# Mutating a minibinder against a carrier domain-containing protein

The target is a carrier domain-containing protein, and the chain shown may be just one domain of it. Its site is a mostly helical surface, met by the β-strands of a 70-residue minibinder.

Target sequence: MNTQLMIPQEREQLHSLIREKLECAEEIEDTTLVRELPGVDSMKLLRLLGAVELGFQVNLGFEAIPQVQTVRDIEHLICDSRERYASRAS

Starting binder: SPEDERVYRMILDYLSRQGDDDPFSLSDIESIESELLDNGSLVYRVVTKNGTFLIRERDGKLEVFFIPKQ

A model of the two together, with the target as the first chain:
């Protein structure tokens, strides 16, 4: 069992992207329900998806969208995808 | 416009792949928004009377996700 978890720096990076792309000034927690944040719509979620893919060098297909309810769900998607992408991308 | 026609064709192809033969015409589209995301992908948000299509084009891949109207 080798679970690849985000380090605190990466978690804060994700939280910053969420605040920026979903236009939320509040503190973000792992249990935060992203779709229920005020003013969030489908385009903002797409902007977040693109920023996460760039910032963490991962690919999250549209099939990921229905899987995301909480911030923790996004973290899990990044870690799962990262294992494949990080296998020596230079 | 050529972009609107291209987006319409993307939706038709998607519906065909889903086995959906219900008619869908260009007039069913209420709006099209497009945006180039930070990772270089082009996305479209297509609002129709039955819901919203989210379309992403990246590296020759086309992804479509449909959000039904509440």
């Amino acid at each position: 069992m080798n679970t690849q978890l985000m380090i605190p720096q990466e978690r804060e990076q994700l939280h910053s992207l969420i605040r920026e792309k979903l236009e939320c000034a509040e503190e973000i927690e792992d249990t935060t329900l992203v779709r229920e944040l005020p003013g969030v719509d489908s385009m903002k979620l797409l902007r977040l998806l693109g920023a996460v893919e760039l910032g963490f060098q991962v690919n999250l297909g549209f099939e990921a969208i229905p899987q995301v309810q909480t911030v923790r769900d996004i973290e899990h998607l990044i870690c799962d995808s990262r294992e494949r992408y990080a296998s020596r991308a230079s | 416009s050529p972009e609107d026609e291209r987006v319409y064709r993307m939706i038709l192809d998607y519906l065909s792949r889903q086995g959906d033969d219900d008619p869908f015409s260009l007039s069913d589209i209420e709006s099209i928004e497009s945006e180039l995301l930070d990772n270089g992908s082009l996305v479209y948000r297509v609002v129709t009377k039955n819901g919203t299509f989210l379309i992403r084009e990246r590296d020759g891949k086309l992804e479509v996700f449909f959000i039904p109207k509440q």

On the target, Met43, Leu46, Phe62 and Ile65 offer hydrophobic surface, while Lys21, Arg47 and Glu53 supply charge. All structures and outcomes here are computed, and none has been confirmed by experiment. Each candidate mutates the baseline, meaning the best binder so far, and is compared with it.

## E35D and F65L

The binder's Glu35, on strand 1, lies against target Arg47 and forms a salt bridge with it. Its Phe65, on strand 4, rests on target Phe62, Ile65 and Pro66. Together, E35D and F65L are predicted to enhance affinity, and this candidate becomes the baseline.

Asp35 keeps the salt bridge, while Leu65 holds Phe62 and Ile65 but gives up Pro66. Binder Leu37 and Val43 also pick up target Gly50 and Met43, respectively. Smaller side chains may let the sheet settle closer, though neither mutation can be credited alone.

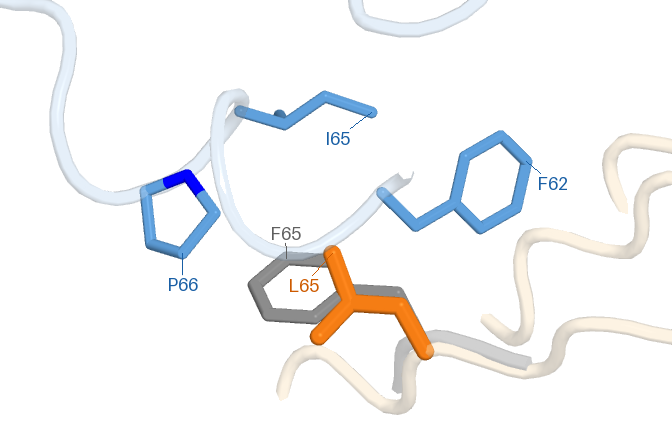
F65L near target Phe62, Ile65 and Pro66, with the old side chain gray, the new one orange and target residues blue. Only one of the repeated predictions is pictured each time, with dashes for its possible hydrogen bonds; the text follows the consensus of the predictions, so the two can differ.

## E33W

Binder Glu33, on strand 1, touches target Met43 and pairs with Arg47. For E33W, the bottom line is much poorer predicted binding.

The tryptophan only grazes Met43, and binder Leu65 loses target Ile65. The mutation probably sacrifices a useful charge without burying the ring in return.

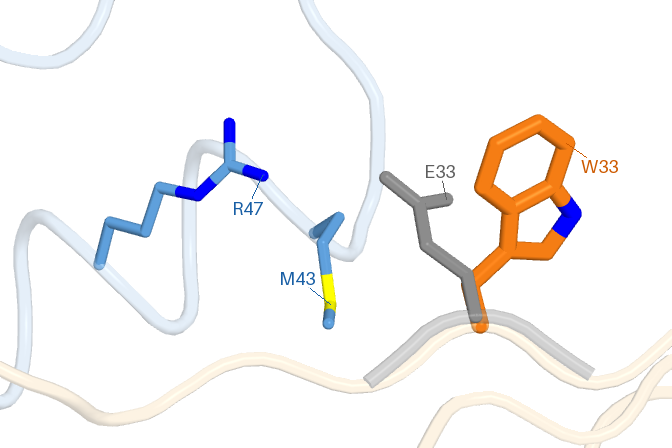
E33W with target Met43 and Arg47.

## R45V

On strand 2, binder Arg45 hydrogen-bonds to target Ser42 and leans on Met43. The computed verdict on R45V is beneficial, so it joins the baseline.

Val45 trades the hydrogen bond for packing against both residues, and binder Asp35 now reaches Met43 too. A compact, nonpolar side chain that favors a β-strand plausibly suits this spot better than a long, charged one.

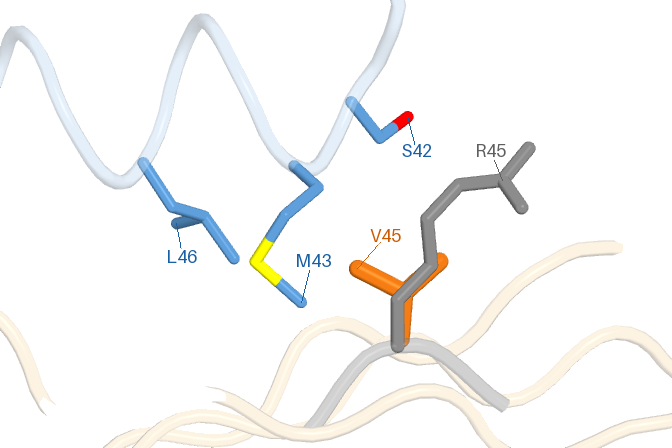
R45V with target Ser42, Met43 and Leu46.

## S34A and E63L

Binder Ser34, on strand 1, just brushes target Met43. Binder Glu63, on strand 4, lies on target Phe62 and hydrogen-bonds to its backbone, close to the like charge of the target's own Glu63. S34A with E63L is predicted to reduce affinity relative to the baseline.

Ala34 remains marginal, and Leu63 keeps the packing but cannot make the hydrogen bond. Binder Arg56 also loses its salt bridge to target Glu53. The backbone bond may be worth more than relief from repulsion, but the two mutations cannot be separated.

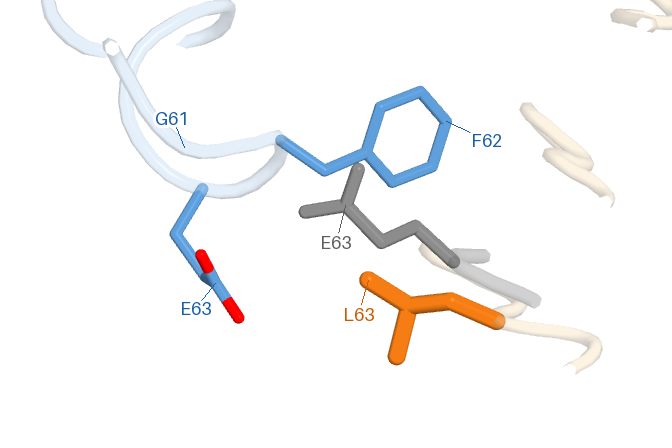
E63L with target Gly61, Phe62 and Glu63.

## D38W

Asp38, in a binder loop, forms a salt bridge with target Lys21. With D38W, predicted binding comes out far poorer.

The candidate cannot be placed reliably on the target, so its contacts are unknown. Loss of the charge pair, the ring's bulk or a distorted loop could each contribute.

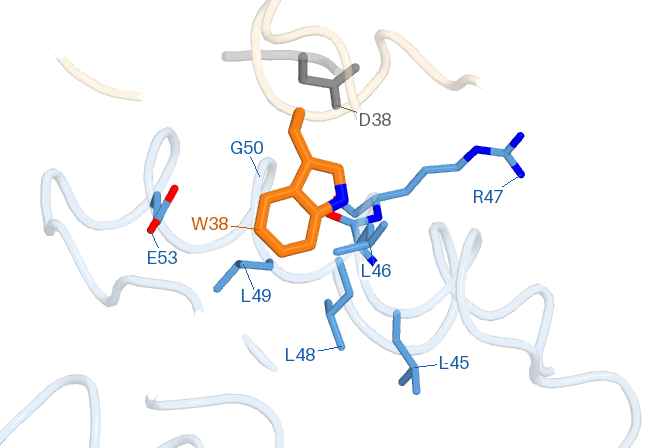
D38W, laid onto the baseline's pose, with target Leu45, Leu46, Arg47, Leu48, Leu49, Gly50 and Glu53.

## Y8E

Tyr8, in the binder's helix, has no consistent contact with the target. Y8E is computed to be essentially inconsequential, and the baseline stays.

Glu8 does not engage the target either, which likely explains why such a different side chain is tolerated.

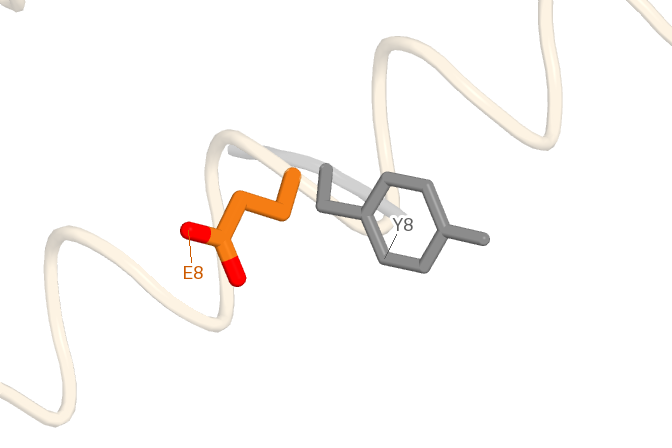
Y8E, with no target residue near enough to draw.

## V45E

Binder Val45 sits against target Ser42 and Met43. Compared with the baseline, V45E is expected to weaken binding.

Glutamate makes only glancing contact with either, and binder Asp35 loses Met43. As with the original arginine, a flexible, charged side chain seems a poorer match here than valine.

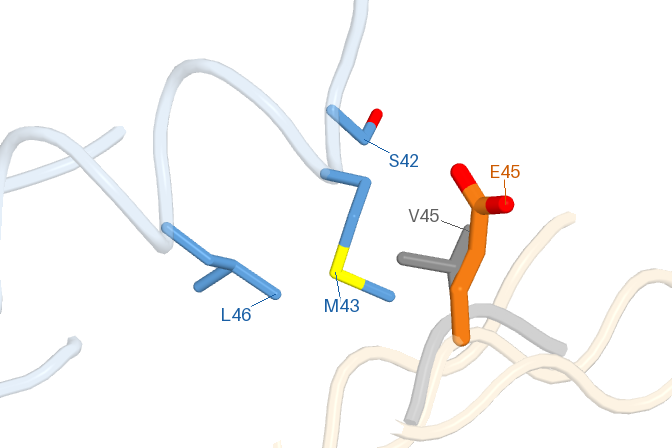
V45E with target Ser42, Met43 and Leu46.

## E30I

Binder Glu30 belongs to strand 1 but makes no lasting target contact. The upshot of E30I is little change in predicted binding, and it is not kept.

Ile30 also stays clear of the target, so the added hydrophobic surface apparently has nothing to bury against.

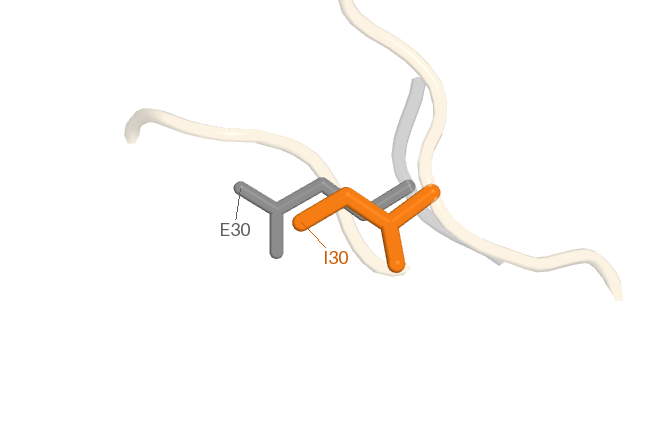
E30I, with no target residue within drawing range.

## S34I and R56S

Binder Ser34 skims target Met43, while binder Arg56, on strand 3, pairs with target Glu53 and contacts Phe62. The modelled verdict on S34I with R56S is neutral, leaving the baseline in place.

Ile34 is still peripheral, and Ser56 retains Phe62 without the salt bridge. Binder Arg58 loses its hydrogen bond to target Asn59 but still pairs with Glu53. That may make Arg56 dispensable, although compensation by Ile34 cannot be excluded.

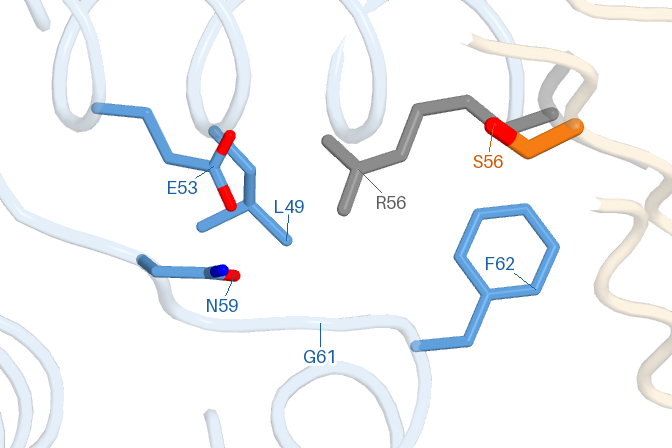
R56S with target Leu49, Glu53, Asn59, Gly61 and Phe62.

## S16E

Ser16, on the binder's helix, has no regular partner on the target. S16E is predicted to preserve affinity and is not carried forward.

Glu16 finds no partner either; its charge is presumably too remote to matter.

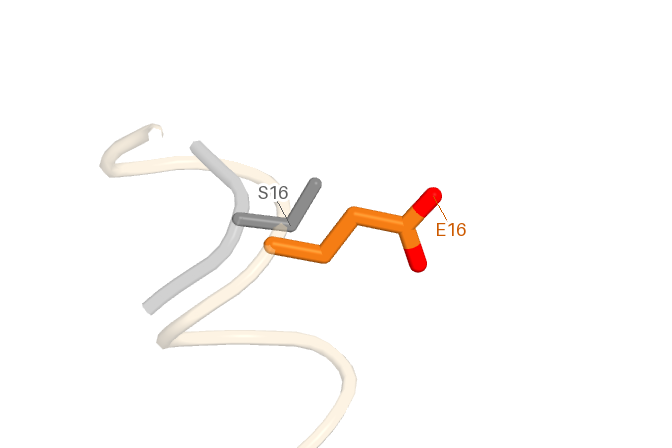
S16E, with no target residue close enough to show.

## V43T

Binder Val43, on strand 2, nestles against target Met43 and Leu46. For V43T, the prediction is poorer binding.

Thr43 keeps Leu46 but loses Met43. Threonine has nearly the shape of valine, so the likely cost is a hydroxyl placed against a hydrophobic surface.

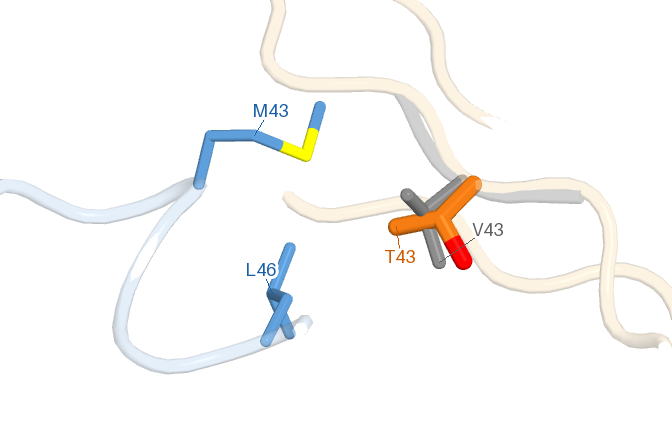
V43T with target Met43 and Leu46.

## G40N

Binder Gly40, at the start of strand 2, has no persistent target contact. G40N proves inconsequential in the model, so glycine stays.

Asn40 adds no contact. The Glu63 residues of binder and target are no longer close, but this brings no evident benefit.

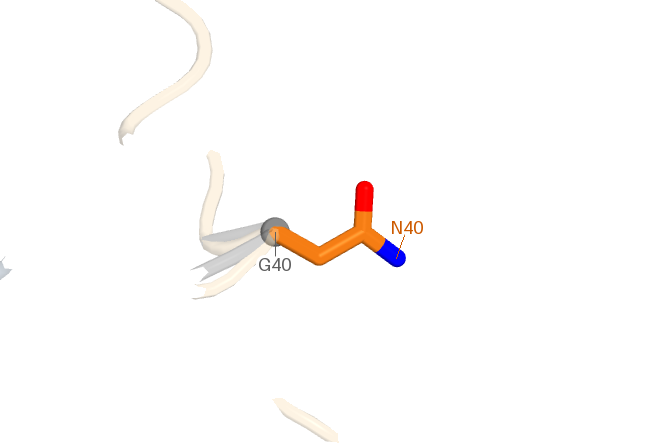
G40N, with no target residue near enough to include.

## V43A

This candidate shortens binder Val43, the partner of target Met43 and Leu46. V43A is predicted to leave affinity about where it is, and the baseline keeps valine.

Like threonine, alanine retains Leu46 and loses Met43. That lost contact therefore seems insufficient to explain the threonine result, and polarity probably matters more here than size.

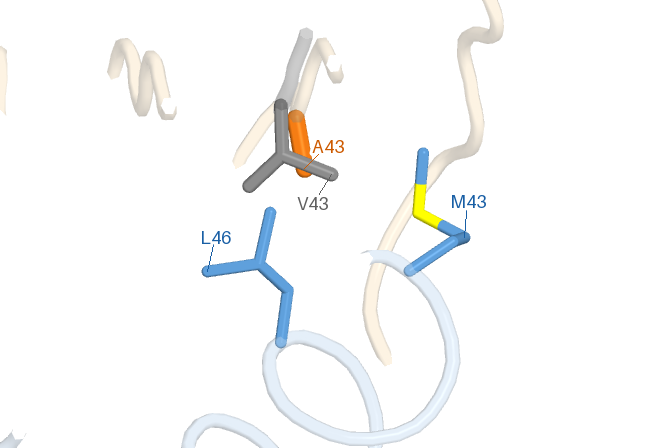
V43A with target Met43 and Leu46.

## V45Y and E63L

Binder Val45 covers target Ser42 and Met43, and binder Glu63 touches target Phe62 and bonds to its backbone. The bottom line for V45Y with E63L is far poorer computed binding.

Tyr45 touches only Ser42, and Leu63 again lacks the hydrogen bond. Binder Asp35, Leu54 and Arg58 lose target Met43, Leu46 and Asn59, respectively. The ring may be too large for the sheet to seat properly, but its effect is entangled with that of E63L.

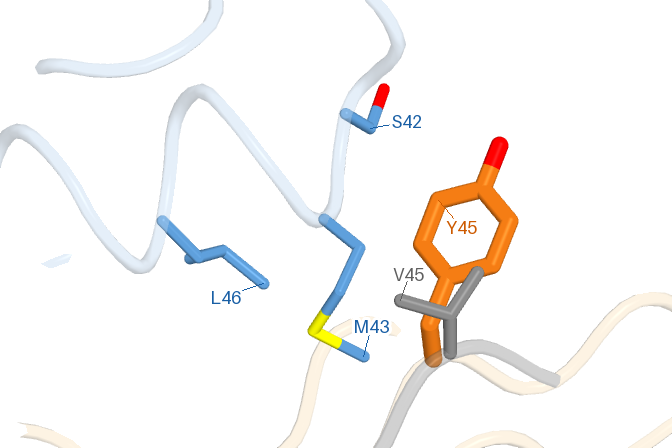
V45Y with target Ser42, Met43 and Leu46.

## L54V

Binder Leu54, on strand 3, spans target Leu46 and Phe62. In the prediction, L54V is detrimental.

Val54 still touches both, but binder Glu63 loses its bond to the backbone of target Phe62. The shorter side chain may fill the space less well and shift the neighboring strand.

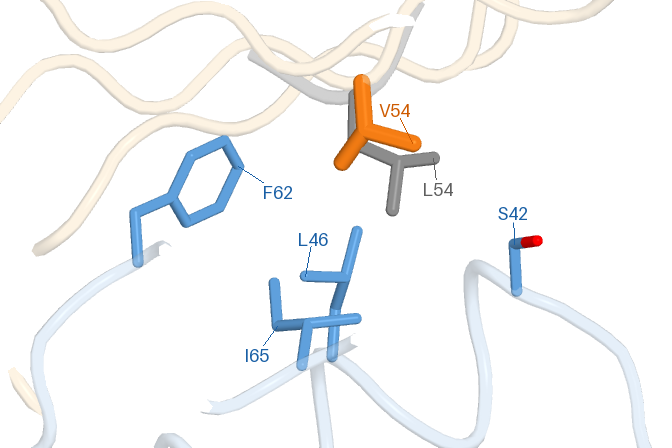
L54V with target Ser42, Leu46, Phe62 and Ile65.

## V45T and L65M

Binder Val45 contacts target Ser42 and Met43, while binder Leu65 contacts target Phe62 and Ile65. V45T with L65M is predicted to reduce affinity sharply.

Thr45 keeps only Met43, whereas Met65 adds Pro66 to its partners. Binder Asn39, Val43 and Arg58 lose target Gly50, Met43 and Asn59, respectively. Polarity at 45 or extra length at 65 could disturb the fit, and either way, reaching Pro66 does not compensate.

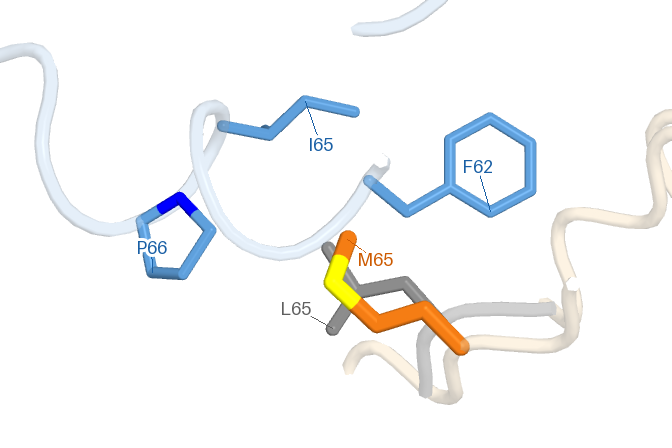
L65M with target Phe62, Ile65 and Pro66.

## E33W and E63A

In this baseline, binder Glu33 touches target Met43 but no longer pairs with Arg47. Binder Glu63 contacts target Phe62 and bonds to its backbone. E33W with E63A gives poorer predicted binding.

Trp33 again scarcely meets Met43, and Ala63 keeps the Phe62 contact without the hydrogen bond. Binder Leu54 trades target Leu46 for Ile65. Either mutation could be responsible, and since the baseline has changed, the smaller setback than with E33W alone does not show that alanine helps.

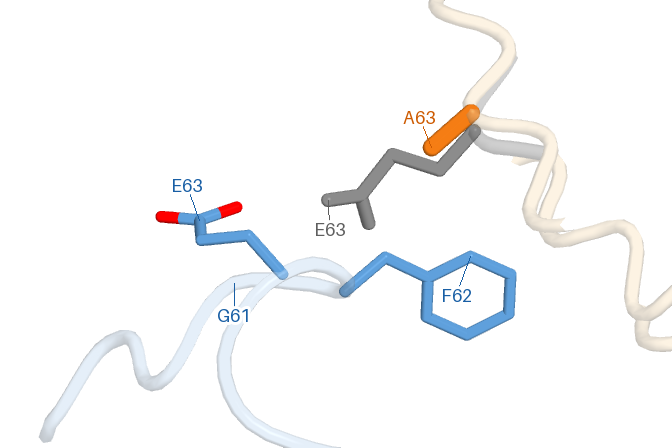
E63A with target Gly61, Phe62 and Glu63.

## The resulting design

The best design carries E35D, R45V and F65L. Its interface is modelled with confidence, and it is predicted to bind far better than the starting binder.

Final binder: SPEDERVYRMILDYLSRQGDDDPFSLSDIESIESDLLDNGSLVYVVVTKNGTFLIRERDGKLEVLFIPKQ

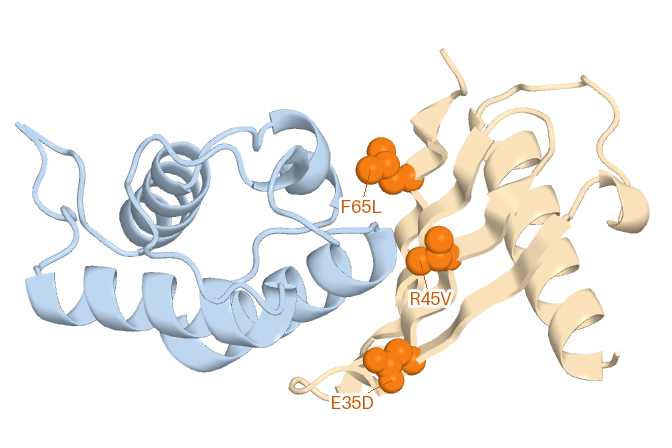
The final complex, with the target pale blue, the binder pale orange and side chains that differ from the start as orange spheres.

## What this target wants

The predictions favor modest nonpolar side chains across the middle of the binder's sheet. Valine is the best residue tried at 45, against target Ser42 and Met43. Position 43 accepts valine or alanine against Leu46, and position 54 prefers leucine to valine between Leu46 and Phe62. Leu37 and Leu65 extend this surface, though 37 is never varied and 65 changes only alongside other mutations.

Around that core, the favored design pairs binder Asp35 with target Arg47, Asp38 with Lys21, and Arg58 with Glu53, which also hydrogen-bonds to binder Asn39. Arg56 appears more expendable. Binder Glu63 seems worth keeping for its bond to the backbone of target Phe62, despite the nearby like charge: every candidate replacing it fares worse, although each carries a second mutation.

The predictions argue against tryptophan at binder positions 33 and 38, threonine at 43 and charge at 45. With less certainty, they also disfavor tyrosine or threonine at 45. The mutations tried at 8, 16, 30 and 40, which lack consistent target contact, make little computed difference.